# Designing a minibinder for an NlpC/P60 domain-containing protein from Bacteroidales

Target sequence: MNRTFKFNTLYIGILLLTLAFSSCTSSKQLAIQKSKTAQLSRKLGFTVNRKDDLPLLEEVSRWLGTPYRYGGTTRTGADCSGFVGAVYKNVYHKSLQRTVVNIYNKDCQRIGKHRLKPGDLVFFNFSKRKKRPLNHMGIYLKNGYFAHASTSKGVMVNHLSENYYKKGWRKSGRVW

Starting binder: MIDEERAKRDPEFVRLFNQFHAELGDEALEDFVATPAGARELYEYMRRRAERKNPLIEALYRAAQ

All structures and binding effects here are computational predictions, with no experimental measurement behind them.

## 1. Positions 13, 29, 30 and 34

Problem: Binder F13 rests on target Y70, L29 on target Y68 and T151, and E30 grazes target T151 and S152. Binder A34 shares a backbone hydrogen bond with target K128. What do F13A, L29N, E30T and A34S do together?

Solution: They are expected to hurt badly, and no reliable pose emerges. Removing an aromatic ring and making a leucine polar probably strips hydrophobic contact from two patches.

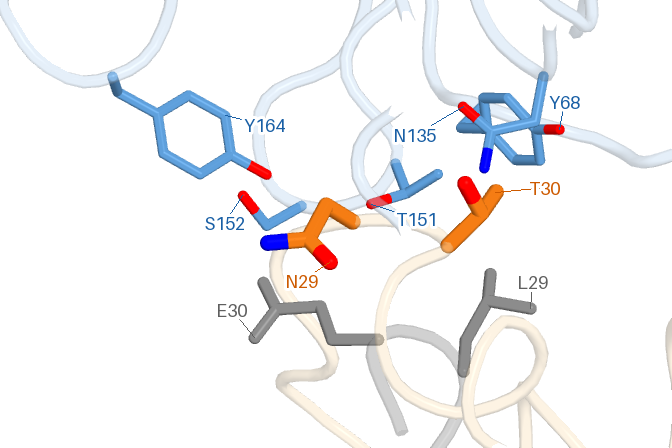
L29N and E30T overlaid on the earlier pose near target Y68, T151 and S152, with old side chains gray, new ones orange and target residues blue. Only one of the repeated predictions is pictured each time, with dashes for its possible hydrogen bonds; the text counts only contacts that most of the models share.

## 2. Positions 8, 27 and 37

Problem: Binder K8, in helix 1, lies against target Y70 and the positively charged R98, forming a salt bridge with D79 and a hydrogen bond with S81. Binder E27 and A37 make no lasting contact. How do K8L, E27K and A37R fare?

Solution: The predicted effect is positive, and this candidate becomes the baseline. L8 keeps the packing but loses both polar bonds, while binder H21 and T35 gain contacts with target Y68 and K128. Relief of repulsion near R98 may contribute, though K27 and R37 could matter indirectly.

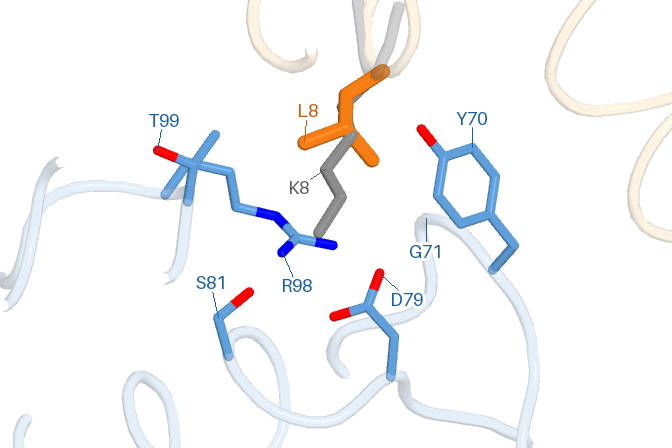
K8L among target Y70, D79, S81 and R98.

## 3. Positions 8, 17, 18 and 34

Problem: Binder L8, F17 and N18 all touch target Y70, with N18 hydrogen-bonding to its backbone. Binder A34 bonds to target K128. What follows from L8D, F17I, N18F and A34E?

Solution: The predicted effect is strongly negative, with no dependable pose. Phenylalanine cannot make asparagine's side-chain hydrogen bond, and D8 may be repelled by target D79.

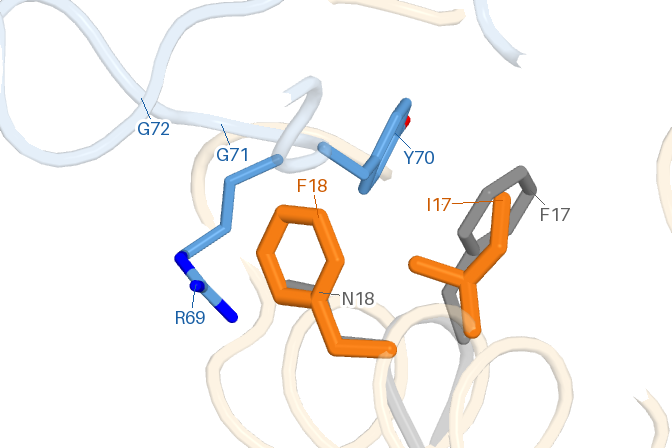
N18F and F17I overlaid on the earlier pose beside target R69 and Y70.

## 4. Positions 7, 8, 41 and 51

Problem: Binder A7 brushes target Y70, and L8 sits against target Y70 and R98. Binder E41 and E51 have no steady partners. What about A7S, L8K, E41R and E51P?

Solution: This set is expected to help and is carried forward as the baseline. K8 recovers its bonds to target D79 and S81 and also reaches G71, while binder T35 loses its contact. Those bonds plausibly help, but both removing and restoring lysine have accompanied gains, so the accompanying replacements may deserve the credit.

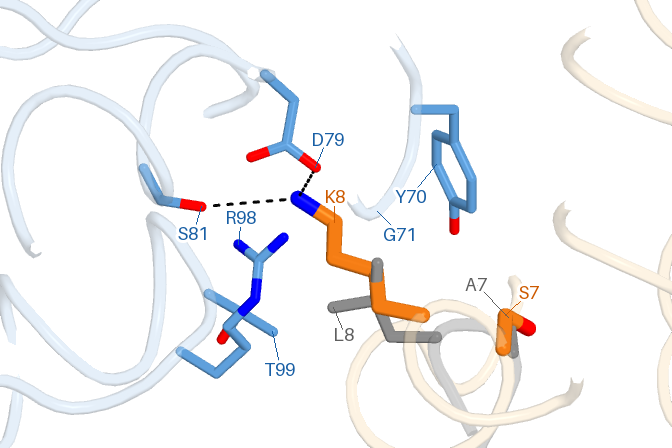
L8K and A7S near target Y70, D79, S81 and R98.

## 5. Positions 13, 17 and 34

Problem: In helix 2, binder F13 and F17 lean on target Y70. In helix 3, binder A34 nestles against target K128. What happens with F13R, F17M and A34F?

Solution: The candidate is expected to hurt considerably, and its placement is uncertain. Target Y70 loses two aromatic partners, and F34 may be too bulky for a close backbone approach.

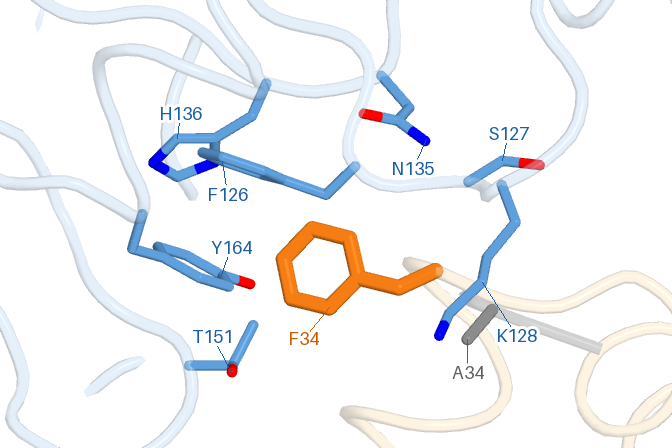
A34F near target F126, S127, K128 and N135.

## 6. Positions 4, 29 and 33

Problem: Binder E4 contacts target T99, L29 covers target Y68 and T151, and V33 meets target F126. How does the interface respond to E4W, L29H and V33T?

Solution: The predicted effect is large and negative. The pose shifts: W4 adds contact with target Y70, but H29 only skims T151 and T33 leaves F126. Binder K8 also loses its bond to target S81. The more polar side chains probably loosen helix 3's hydrophobic grip.

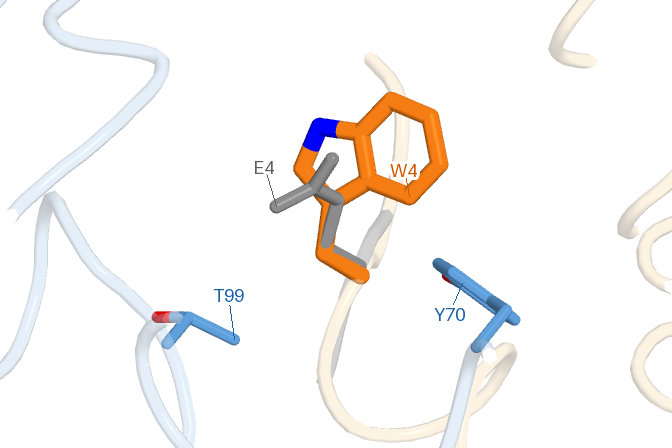
E4W beside target Y70 and T99.

## 7. Positions 5, 7, 8 and 17

Problem: Binder E5 hydrogen-bonds to target N102, and K8 to target S81 beside its D79 salt bridge. Binder S7 grazes target Y70, and F17 packs against it. Do E5D, S7L, K8R and F17Y change much?

Solution: They are expected to hurt severely. R8 keeps the salt bridge and Y17 the packing, but the bonds to target N102 and S81 disappear, and binder H21 and L29 leave target Y68. Keeping the same charges apparently does not preserve the geometry.

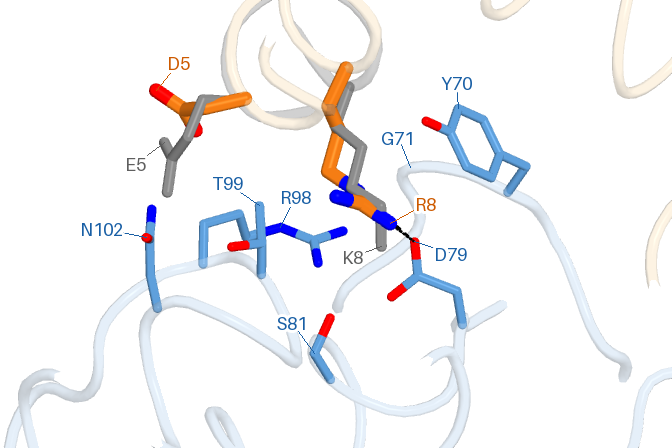
K8R and E5D near target D79, S81, R98 and N102.

## 8. Positions 7, 8 and 34

Problem: Binder S7 lightly touches target Y70, K8 bonds with target D79 and S81, and A34 with target K128. What comes of S7I, K8Y and A34W?

Solution: A strongly negative effect is predicted. I7 packs against target Y70 and Y8 hydrogen-bonds to D79, but the salt bridge is gone. W34 trades the K128 backbone bond for contact with target F126, which binder V33 loses. The added packing seems a poor exchange for specific polar bonds.

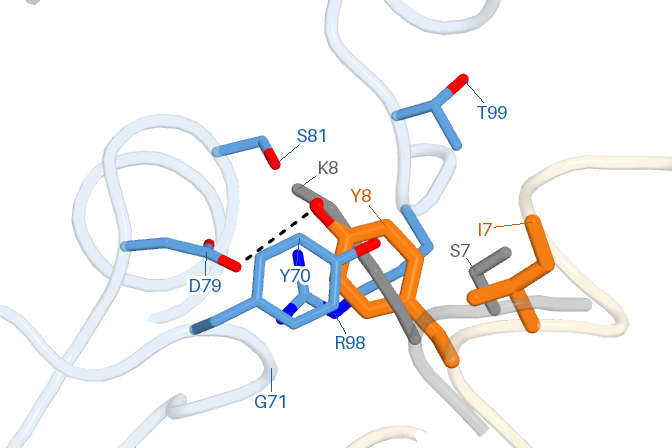
K8Y and S7I near target Y70, D79 and R98.

## 9. Positions 2, 14, 29 and 34

Problem: Binder I2 skims target Y70 and V14 rests on it. Binder L29 meets target Y68 and T151, and A34 meets target K128. What do I2L, V14Y, L29Y and A34Y achieve?

Solution: The group is expected to hurt greatly. Y14, Y29 and Y34 form hydrogen bonds with target R69, Y68 and S127, respectively. However, the K128 bond vanishes, as do binder H21's and V33's contacts. Three large rings may disturb a fit built on smaller side chains.

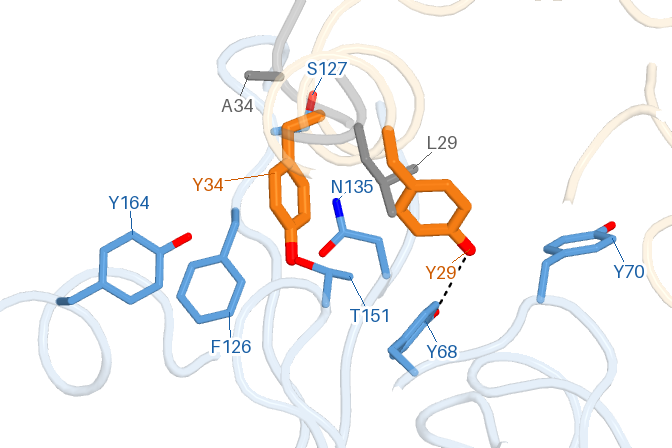
A34Y and L29Y near target Y68, F126, S127 and T151.

## 10. Positions 4, 8 and 17

Problem: Binder E4 lies against target T99, K8 pairs with target D79 and S81, and F17 rests on target Y70. How do E4K, K8I and F17L compare with the baseline?

Solution: Their predicted effect is negative. L17 and I8 still touch target Y70, but I8 makes neither polar bond and K4 only brushes the surface. Since leucine at position 8 was part of an earlier gain, the loss cannot simply be pinned on removing lysine.

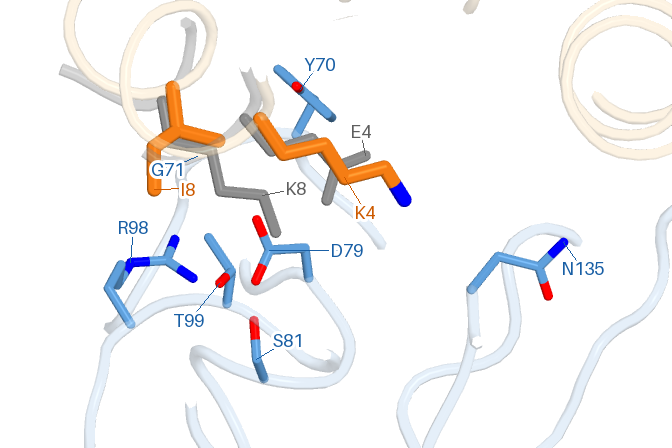
K8I and E4K near target Y70, D79, R98 and T99.

## 11. Positions 7, 8, 21 and 34

Problem: Binder S7 grazes target Y70, and H21 contacts target Y68. Binder K8 and A34 bond to target D79 and K128, respectively. What results from S7A, K8Y, H21F and A34I?

Solution: This candidate is expected to hurt substantially. Y8 packs without polar bonds, F21 extends to target T151, and I34 exchanges K128 for F126 and N135. Binder L29 loses its packing and D26 leaves target S152, suggesting that the extra bulk unseats helix 3.

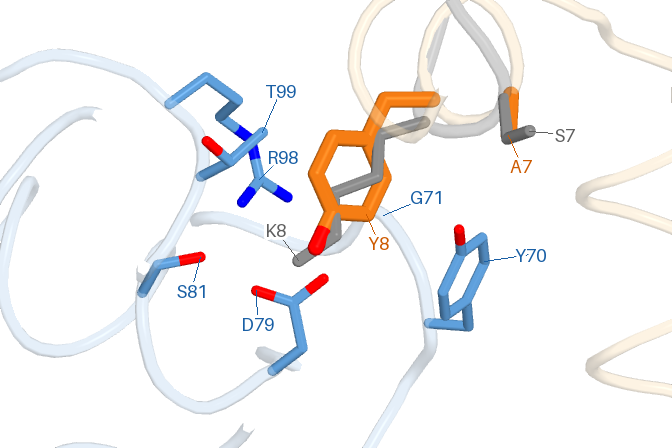
K8Y and S7A near target Y70, D79 and R98.

## 12. Positions 7, 21 and 34

Problem: Binder S7 is at the edge of target Y70, H21 against target Y68, and A34 against target K128. Where do S7Q, H21F and A34D lead?

Solution: The predicted effect is sharply negative. D34 bonds to target R129 and N135 in place of K128, while binder F21 and L29 lose their contacts. The new polar bonds may come at the cost of hydrophobic packing around target Y68.

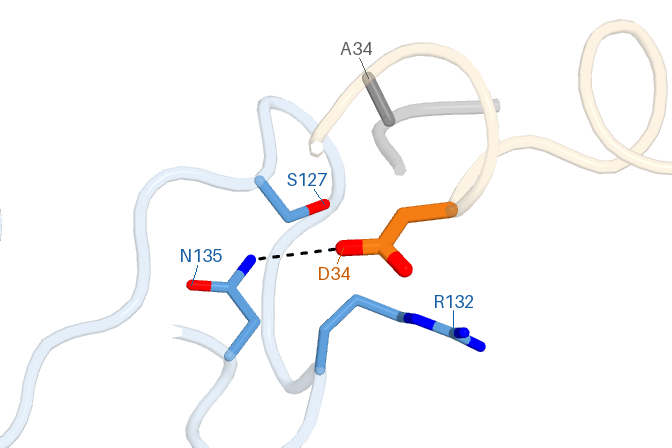
A34D near target S127, R132 and N135, with the old binder overlaid on the new pose.

## 13. Positions 4, 18 and 29

Problem: Binder E4 touches target T99, N18 hydrogen-bonds to the target Y70 backbone, and L29 lies on target Y68 and T151. What should we expect of E4S, N18M and L29H?

Solution: They are expected to hurt heavily, leaving no trustworthy pose. Methionine cannot replace asparagine's hydrogen bond, and histidine again appears a poor stand-in for leucine.

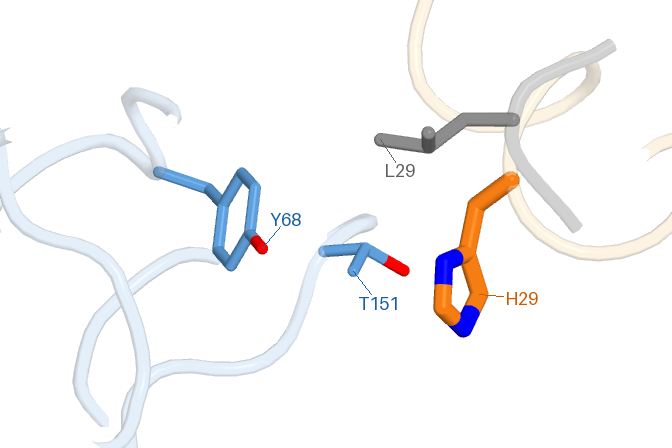
L29H overlaid on the earlier pose beside target Y68 and T151.

## 14. Positions 4, 14 and 17

Problem: Binder E4 meets target T99, while V14 and F17 flank target Y70. What is the effect of E4D, V14F and F17E?

Solution: The prediction is strongly negative, and the binder cannot be placed with confidence. E17 would bring a charge into a hydrophobic cluster, and F14 may crowd it.

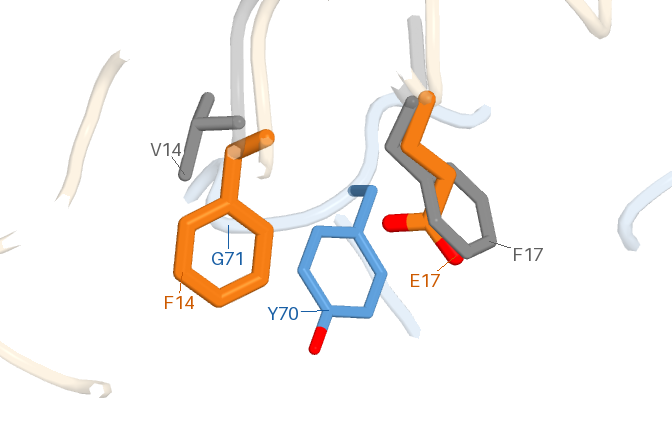
V14F and F17E overlaid on the earlier pose near target Y70 and G71.

## 15. Positions 7, 24 and 27

Problem: Binder S7 just reaches target Y70, while L24 and K27 have no stable target contact. How do S7T, L24Y and K27E perform?

Solution: The combination is expected to hurt. T7 gains a hydrogen bond to target Y70, and Y24 and E27 stay clear of the target. The contacts do not explain this result.

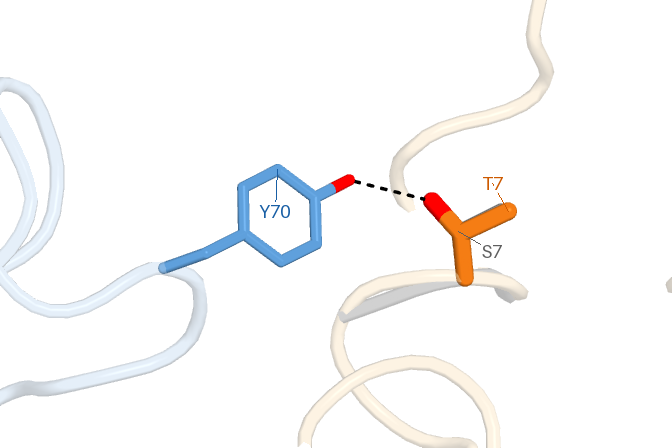
S7T beside target Y70.

## 16. Positions 5, 8 and 18

Problem: Binder E5 hydrogen-bonds to target N102, K8 to target S81 and N18 to target Y70. What happens under E5G, K8F and N18T?

Solution: A large negative effect is predicted, without a credible pose. All three bonds are put at risk, along with the salt bridge to target D79, and glycine may destabilize helix 1.

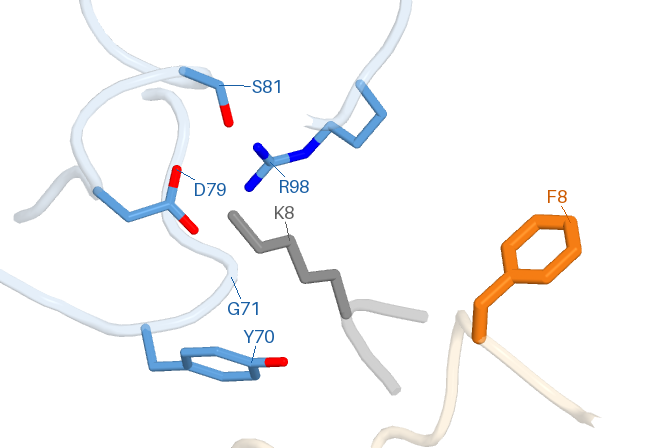
K8F overlaid on the earlier pose among target Y70, D79, S81 and R98.

## 17. Positions 2, 5 and 34

Problem: Binder I2 brushes target Y70, E5 contacts target T99 and N102, and A34 bonds to target K128. What do I2E, E5D and A34S bring?

Solution: The predicted effect is about neutral, so the baseline stays. S34 keeps the backbone bond, probably because it is small. D5 still touches target T99, and binder M1 gains target V101. The bonds to target N102 and S81 are lost, suggesting that neither is indispensable.

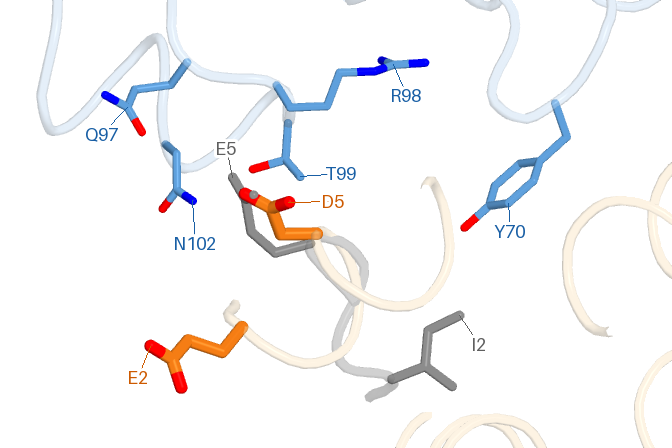
E5D and I2E near target Y70, T99 and N102.

## 18. Positions 7, 24, 27 and 44

Problem: Binder S7 skims target Y70, while L24, K27 and E44 lack steady target partners. What if S7T, L24Y and K27E are joined by E44D?

Solution: This set is also expected to hurt, so D44 provides no rescue. T7 again bonds to target Y70, and binder K8 loses contact with target G71. The contacts offer no clear cause.

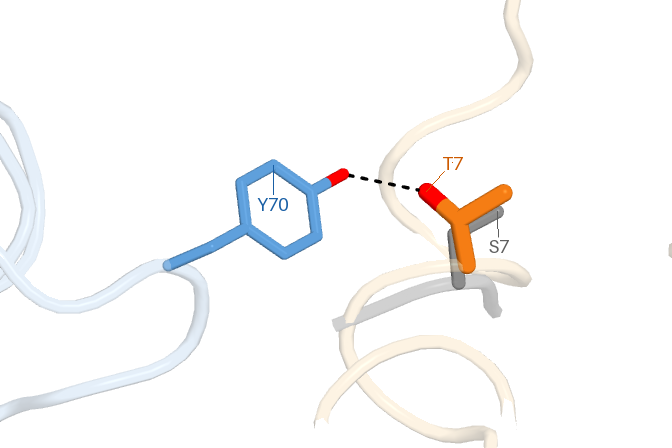
S7T next to target Y70.

## What the predictions favor

Candidate 4 is the best overall, with a confidently modelled interface and a large predicted gain over the start. It carries A7S, E27K, A37R, E41R and E51P. None makes a firm target contact or was tested alone. The last four raise the binder's net charge, but their influence may be indirect.

Final binder: MIDEERSKRDPEFVRLFNQFHAELGDKALEDFVATPRGARRLYEYMRRRAPRKNPLIEALYRAAQ

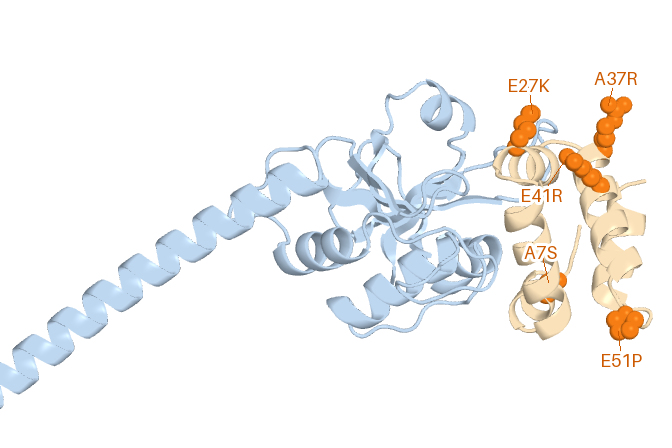
The final complex, with the target pale blue, the binder pale orange and side chains that differ from the start as orange spheres.

The predictions favor surrounding target Y70 with aromatic binder F13 and F17, compact V14, and N18 for its hydrogen bond to the target backbone. Hydrophobic binder L29 and V33 suit the target's Y68/T151 patch and F126, with H21 also covering Y68. Binder position 34 appears to need a small residue, alanine or serine, to keep its backbone bond with target K128.

At binder position 8, lysine offers a salt bridge to target D79, although leucine is tolerated in one background. Binder E4 and E5 lie along target T99, where aspartate at position 5 also appears acceptable.

Because replacements come in groups, these preferences are inferences. The predictions argue against charges at binder positions 13 and 17, polar residues at 29, and bulky rings at 8, 14 or 34, even when they create new contacts.